Student: What is the target, and where does the binder sit on it?

Tutor: It is a YciI family protein from Acaricomes phytoseiuli, possibly just one domain of it. The site is mostly helical, with a small contribution from a strand.

Student: The target sequence is: MSFYAVEYSYSPSTAEPRANQRPEHLAWLQEHEKAGNLLASGRYATDSGALLIWKAQDESALRGLLDQDPYAHSQLIHALRIEEWLPTLGPFDSSGSA

Our starting point, a 94-residue minibinder with two helices, is: SIEEEIAALKAIMKELDKQQAVVSKAFRIVDAQLKKVEEQQRKNKDGPKEVREALKAQQKELAAQLNELIDEVSGIRKAYREPQARVKALEALR

Backbone model:
Amino acid sequence: MSFYAVEYSYSPSTAEPRANQRPEHLAWLQEHEKAGNLLASGRYATDSGALLIWKAQDESALRGLLDQDPYAHSQLIHALRIEEWLPTLGPFDSSGSA
Amino acid sequence: SIEEEIAALKAIMKELDKQQAVVSKAFRIVDAQLKKVEEQQRKNKDGPKEVREALKAQQKELAAQLNELIDEVSGIRKAYREPQARVKALEALR
Repeated sequence: MSFYAVEYSYSPSTAEPRANQRPEHLAWLQEHEKAGNLLASGRYATDSGALLIWKAQDESALRGLLDQDPYAHSQLIHALRIEEWLPTLGPFDSSGSA
Repeated sequence: SIEEEIAALKAIMKELDKQQAVVSKAFRIVDAQLKKVEEQQRKNKDGPKEVREALKAQQKELAAQLNELIDEVSGIRKAYREPQARVKALEALR
């Protein structure tokens, strides 16, 4: 299992459709948080994008999960960036290893 | 008949769509209120203790309301899956 930083970029032109589908998007995110796949999620204060921290077997598995985002389904994400992320500090290296 | 079963399933989905619209409207109101409170928290990060504590209490209450609405959306999403799949299967048969 590896950690990934996922950055969504949003176009201002999709602000209204994103607002309309935000409940479904958050429900999908919550589902993955409860499953242990999503560790953190937040919008940028400028509404220009979002940062998500994922845990997945590899990038291919992660892309499979991301394709199911209601925002992706409705083509509301302008650009997607995925980087494997190596946490140094924070709650991501908890003593409850498995 | 196939057509009668499709019609019944689509009626269930239409009712779920109505429920989703109500929940989504409530969600948008609470989410907008939470965004305003979070903005006030940023403006008052070095402000009086009483103001910071009042904003934190408001943030917690609104976040709890959002979480309940997200749970409702999740339940509607789950209830929608079976009828939707069945309609697709039945439409493939005709």

Tutor: Every structure and outcome here is computed, and none rests on a measured affinity. We compare each mutant with the reference, the best design so far, which at first is the starting one.

Student: How would you rate asparagine in place of the binder's Val73?

Tutor: Most likely very harmful. Val73, on the second helix, rests against the target's Pro23, Glu24 and Ala27, and the mutant has no reliable predicted binding pose. Asparagine lacks valine's branching next to the backbone and carries an amide that needs hydrogen-bond partners, which may suit this snug patch poorly.

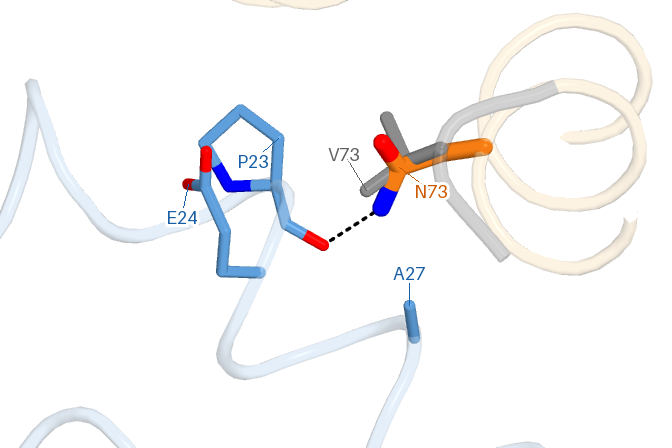
Asparagine in place of Val73 near target Pro23, Glu24 and Ala27, with the old side chain gray, the new one orange and target residues blue. Here and below, any dashes link polar atoms that lie close in one sampled model; the description keeps to bonds found in a majority of the models.

Student: What do leucine in place of Phe27, alanine in place of Asp31 and leucine in place of Ile70 do together?

Tutor: They are predicted to impair binding severely. In the reference, Phe27 on the first helix covers the target's Arg22, Pro23 and Leu26, Asp31 pairs with target Arg22, and Ile70 lies against target Leu26, Ala27 and Gln30. The mutant finds no convincing pose. Reshaped packing or the missing charge could be responsible, but we cannot separate them.

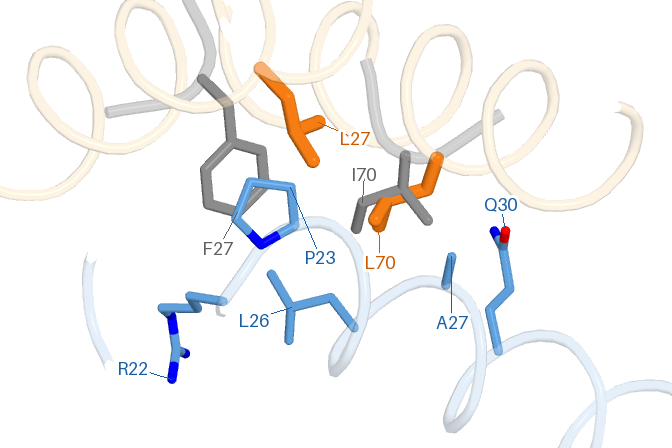
Leucines in place of Ile70 and Phe27, with target Arg22, Pro23, Leu26, Ala27 and Gln30.

Student: Do valine in place of Phe27, isoleucine in place of Val73 and leucine in place of Arg77 push affinity up or down?

Tutor: Down, in the prediction. Of the ring's three target neighbours, valine keeps only Pro23. Isoleucine loses target Glu24, and leucine cannot make arginine's salt bridge to target Glu31. The binder's Ser24 settles against Pro23, but its Arg28 loses a salt bridge to target Glu16. The losses appear to outweigh the gain.

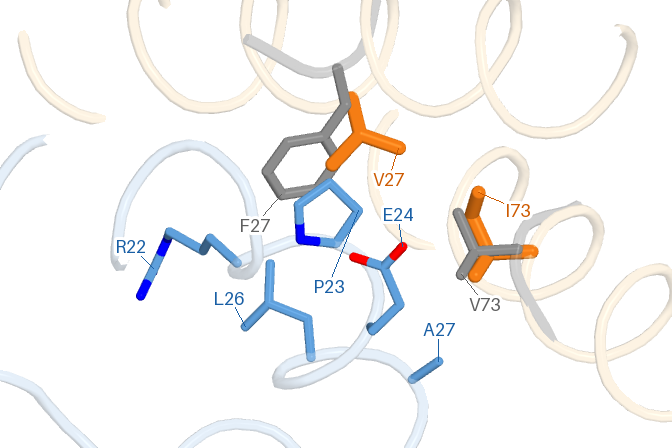
Isoleucine in place of Val73 and valine in place of Phe27, with target Arg22, Pro23, Glu24, Leu26 and Ala27.

Student: Would you expect leucine in place of Gln20, tryptophan in place of Asp71 and tyrosine in place of Arg77 to destabilise the complex?

Tutor: Yes, probably greatly. The original residues make polar links to the target: Gln20 to Glu24, Asp71 to Gln30 and Lys34, and Arg77 to Glu31. The replacements are greasier and uncharged, perhaps a poor match for those partners, and the model cannot place the mutant with confidence.

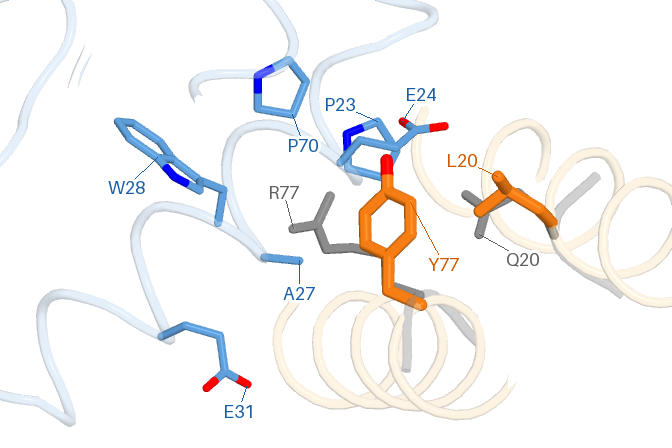
Tyrosine in place of Arg77 and leucine in place of Gln20, with target Pro23, Glu24, Ala27, Trp28, Glu31 and Pro70.

Student: Can asparagine in place of Arg77, by itself, be regarded as beneficial?

Tutor: No, it is predicted to be highly detrimental, leaving no dependable pose. Arginine reaches the target's Glu31 with a positive charge, whereas asparagine is short and neutral. This single change suggests that reach and charge matter here.

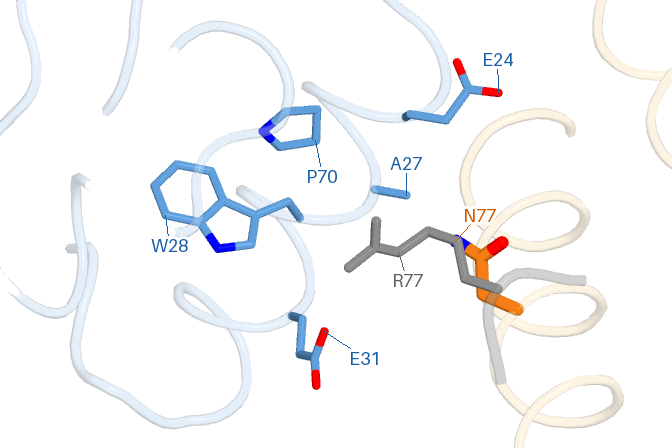
Asparagine in place of Arg77, with target Glu24, Ala27, Trp28, Glu31 and Pro70.

Student: How do you rate asparagine in place of Ser24?

Tutor: Beneficial, most likely. Serine, on the first helix, only grazes the target's Pro23 and Glu24. The longer asparagine presses on Pro23 and hydrogen-bonds to Glu24, apparently filling a gap. The binder's Gln20 gives up its own hydrogen bond to Glu24, while Arg77 gains contact with target Trp28. This becomes the reference.

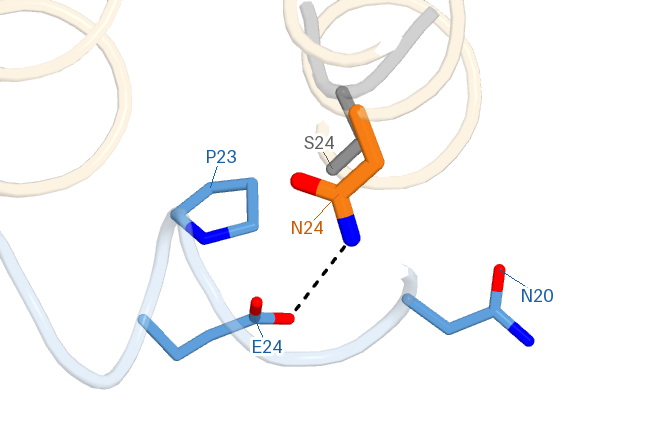
Asparagine in place of Ser24, with target Asn20, Pro23 and Glu24.

Student: Explain what glutamine in place of Glu72 does.

Tutor: It leaves predicted binding essentially unchanged. Neither side chain at this second-helix position holds on to the target, so removing the charge seems to matter little. We keep Glu72.

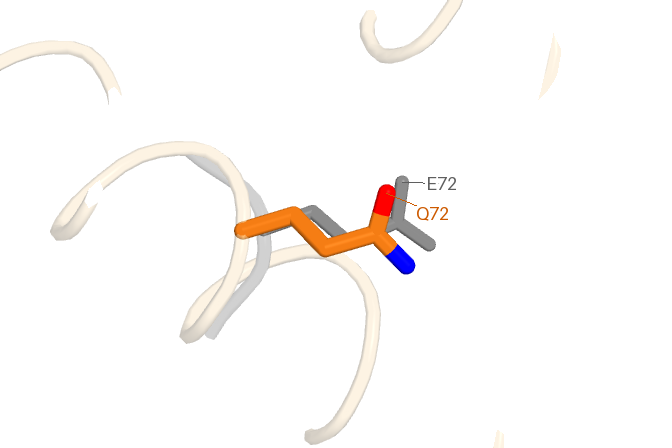
Glutamine in place of Glu72, with no target residue near enough to draw.

Student: Does serine in place of Arg77 move affinity up or down?

Tutor: Down, by the computation. Arginine lies against the target's Trp28 and pairs with Glu31, while serine makes no lasting contact. A close approach between two positive residues, binder Lys35 and target Arg43, also disappears, but any relief seems too small to compensate.

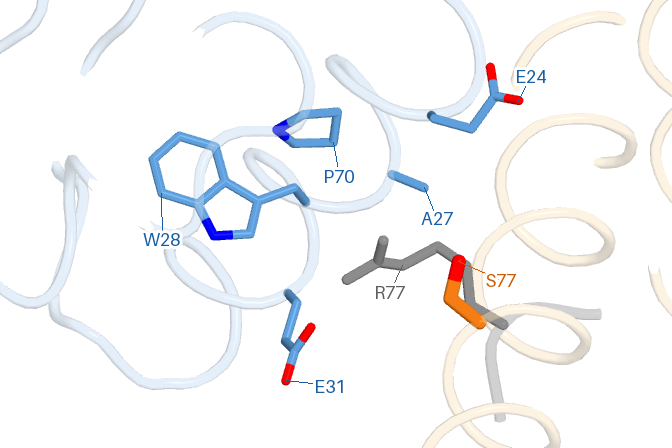
Serine in place of Arg77, with target Glu24, Ala27, Trp28, Glu31 and Pro70.

Student: Would histidine in place of Asn24, with lysines in place of Phe27 and Arg28, destabilise the complex?

Tutor: Yes, likely badly, and no trustworthy pose emerges. The mutations replace the amide bonded to target Glu24, the ring over target Pro23 and Leu26, and the arginine linked to target Glu16 and Asn20. A charge on that nonpolar patch is a plausible problem, though none of the three is tested alone.

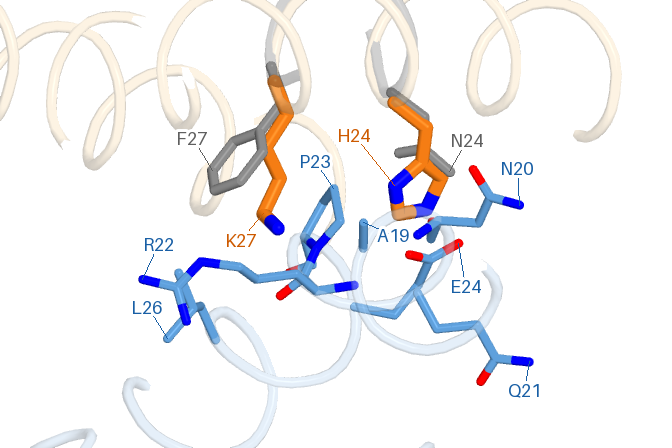
Lysine in place of Phe27 and histidine in place of Asn24, overlaid on the reference pose, with target residues including Arg22, Pro23, Glu24 and Leu26.

Student: Are threonine in place of Val73 and arginines in place of Tyr80 and Lys88 beneficial together?

Tutor: Yes, they are predicted to be. Threonine has valine's branched shape and keeps its contacts with target Pro23, Glu24 and Ala27, so asparagine's earlier trouble may reflect shape more than polarity. Positions 80 and 88, further along the second helix, make no stable contact before or after. The binder's Asn24 gains a hydrogen bond to the backbone of target Asn20, and Arg28 meets target Ala19, while Ile70 and Asp71 let go of target Gln30. No one mutation can take the credit, and all three enter the reference.

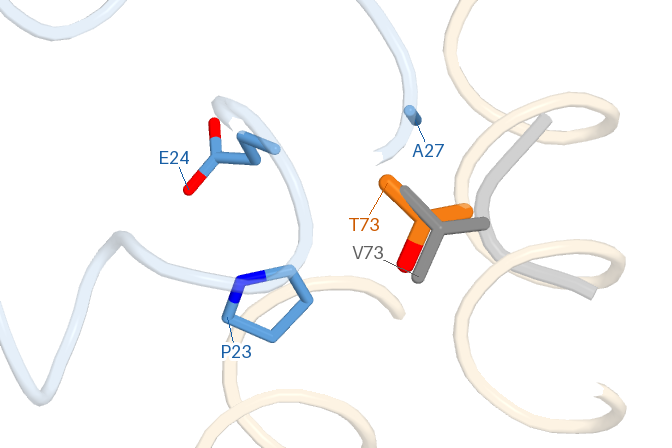
Threonine in place of Val73, with target Pro23, Glu24 and Ala27.

Student: What is your rating of alanine in place of Ser74?

Tutor: Neutral, most likely. Serine, on the second helix, skims the target's Ala27 and Gln30, and alanine skims only Ala27. The hydroxyl seems to contribute little, and the reference stands.

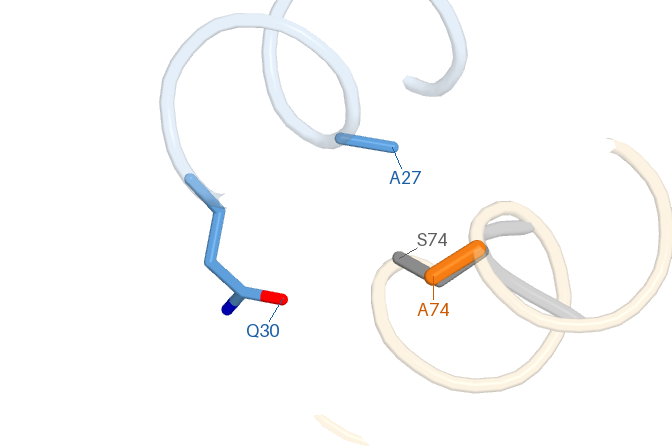
Alanine in place of Ser74, with target Ala27 and Gln30.

Student: What does glutamine in place of Asn67 do to binding?

Tutor: It is predicted to enhance it. Asparagine at this second-helix position has no regular partner, whereas glutamine hydrogen-bonds to the target's Gln30. One extra methylene probably brings the amide within reach. We carry this forward.

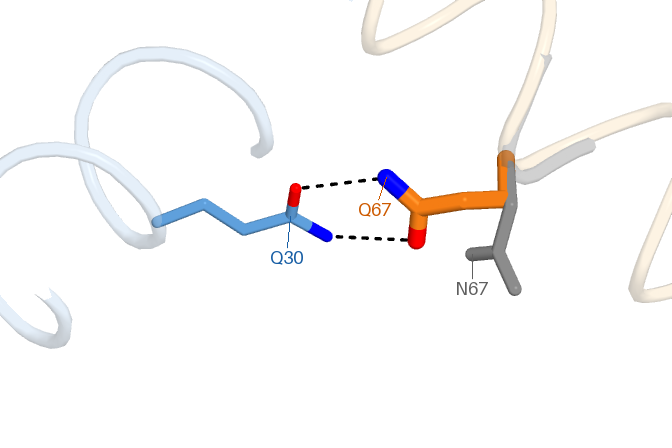
Glutamine in place of Asn67, with target Gln30.

Student: Which way does methionine in place of Arg28 push affinity?

Tutor: Neither direction, the prediction suggests. Methionine still lies along the target's Ala19 and Asn20, but loses the salt bridge to Glu16 and the hydrogen bond to Asn20. Meanwhile the binder's Asp31 regains a salt bridge with target Arg22. That and the retained packing may offset the losses. Arg28 stays.

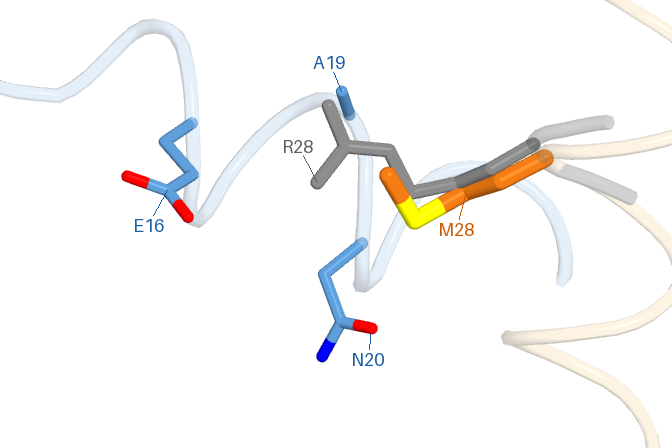
Methionine in place of Arg28, with target Glu16, Ala19 and Asn20.

Student: Should isoleucine in place of Arg28, tyrosine in place of Gln67 and asparagine in place of Arg77 destabilise the complex?

Tutor: Yes, a large loss of stability is expected. Isoleucine keeps only packing on target Asn20, tyrosine brushes target Gln30 without the hydrogen bond, and asparagine loses target Trp28 and Glu31, just grazing Ala27. The last mutation is damaging alone in the starting design, so it may account for much of this.

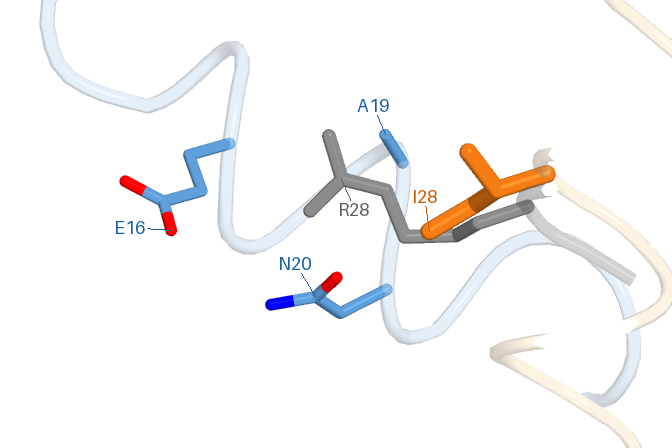
Isoleucine in place of Arg28, with target Glu16, Ala19 and Asn20.

Student: Is glutamate in place of Gln33 beneficial for engaging the target?

Tutor: No, it looks inconsequential in the model. This first-helix position has no sustained contact with either side chain, so the new charge presumably lacks a target partner. We leave it out.

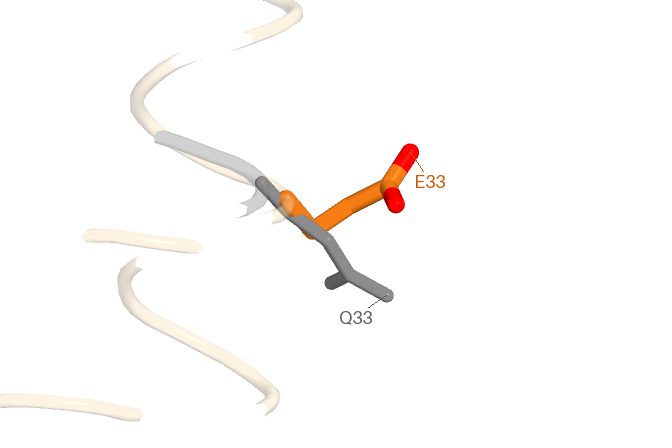
Glutamate in place of Gln33, with no target residue in drawing range.

Student: Rate lysine in place of Glu53.

Tutor: Probably neutral. The charge reverses, but this second-helix residue stays clear of the target either way. The reference is unchanged.

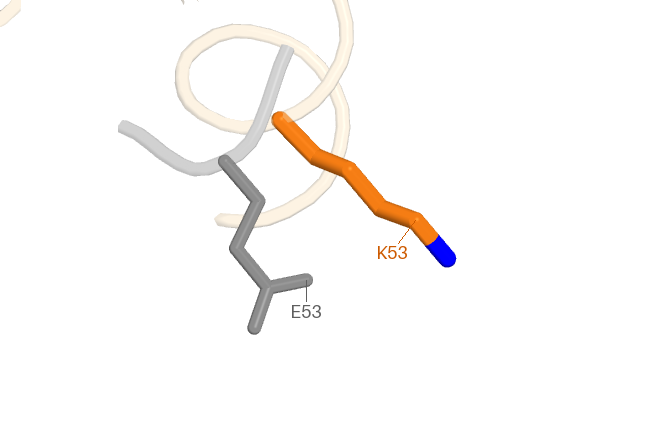
Lysine in place of Glu53, with no target residue close enough to show.

Student: How does valine in place of Ile76 affect binding?

Tutor: Predicted binding stays about the same. Although it neighbours Arg77, neither side chain steadily touches the target, so trimming one carbon seems to cost nothing there. We retain isoleucine.

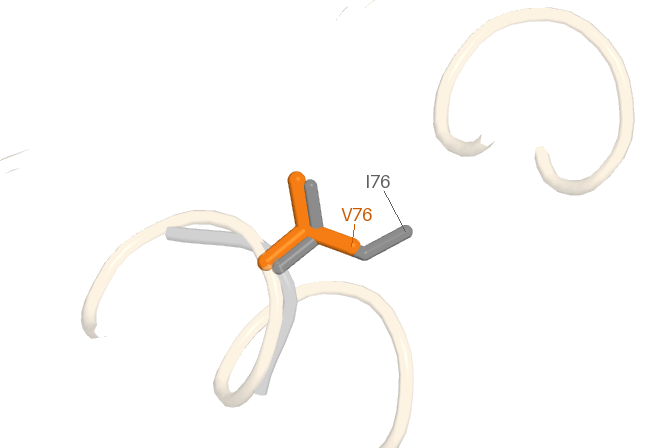
Valine in place of Ile76, with no target residue near enough to appear.

Student: With Gln67 now present, does alanine in place of Ser74 raise or lower affinity?

Tutor: Neither, as computed. Both small side chains only brush the target's Ala27, and serine stays.

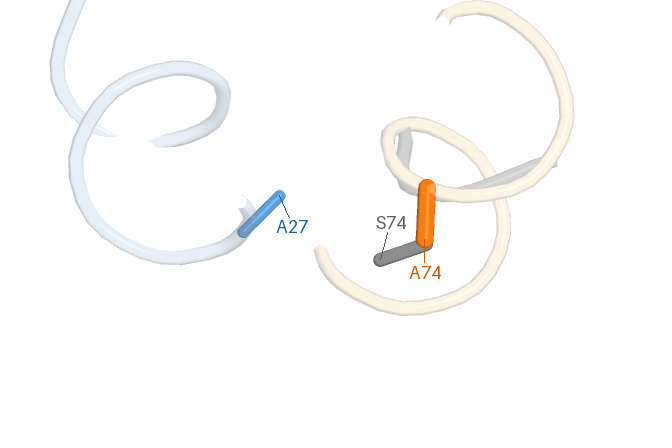
Alanine in place of Ser74, with target Ala27.

Student: Which design is best overall?

Tutor: The one carrying Asn24, Gln67, Thr73, Arg80 and Arg88. It has a confidently modelled interface and is predicted to bind far better than the start. Its sequence is: SIEEEIAALKAIMKELDKQQAVVNKAFRIVDAQLKKVEEQQRKNKDGPKEVREALKAQQKELAAQLQELIDETSGIRKARREPQARVRALEALR

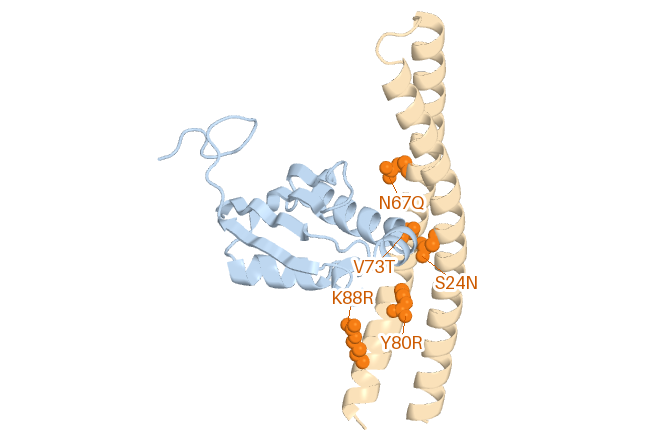
The whole final complex, with the target pale blue, the binder pale orange and side chains that differ from the start as orange spheres.

Student: So what does this target want from a binder?

Tutor: The predictions favor close packing on the target's Pro23, Leu26 and Ala27, supplied by the binder's Phe27, Ile70 and a small branched residue at 73, valine or threonine. The case for keeping Phe27 and Ile70 rests on their contacts and on combined mutants only.

Around that patch, they favor polar side chains of the right length: Asn24 for target Asn20 and Glu24, Gln67 for target Gln30, and Arg77 for target Trp28 and Glu31. The binder's Arg81 also pairs with Glu31, and its Gln20 rests on Glu24. Position 28 appears to suit a long side chain along target Ala19 and Asn20, with methionine doing about as well as arginine.

They argue against asparagine at 73, against short, neutral residues at 77, and more tentatively against losing the ring at 27. The changes tried at 33, 53, 72, 74 and 76, which touch the target little or not at all, bring no clear predicted gain.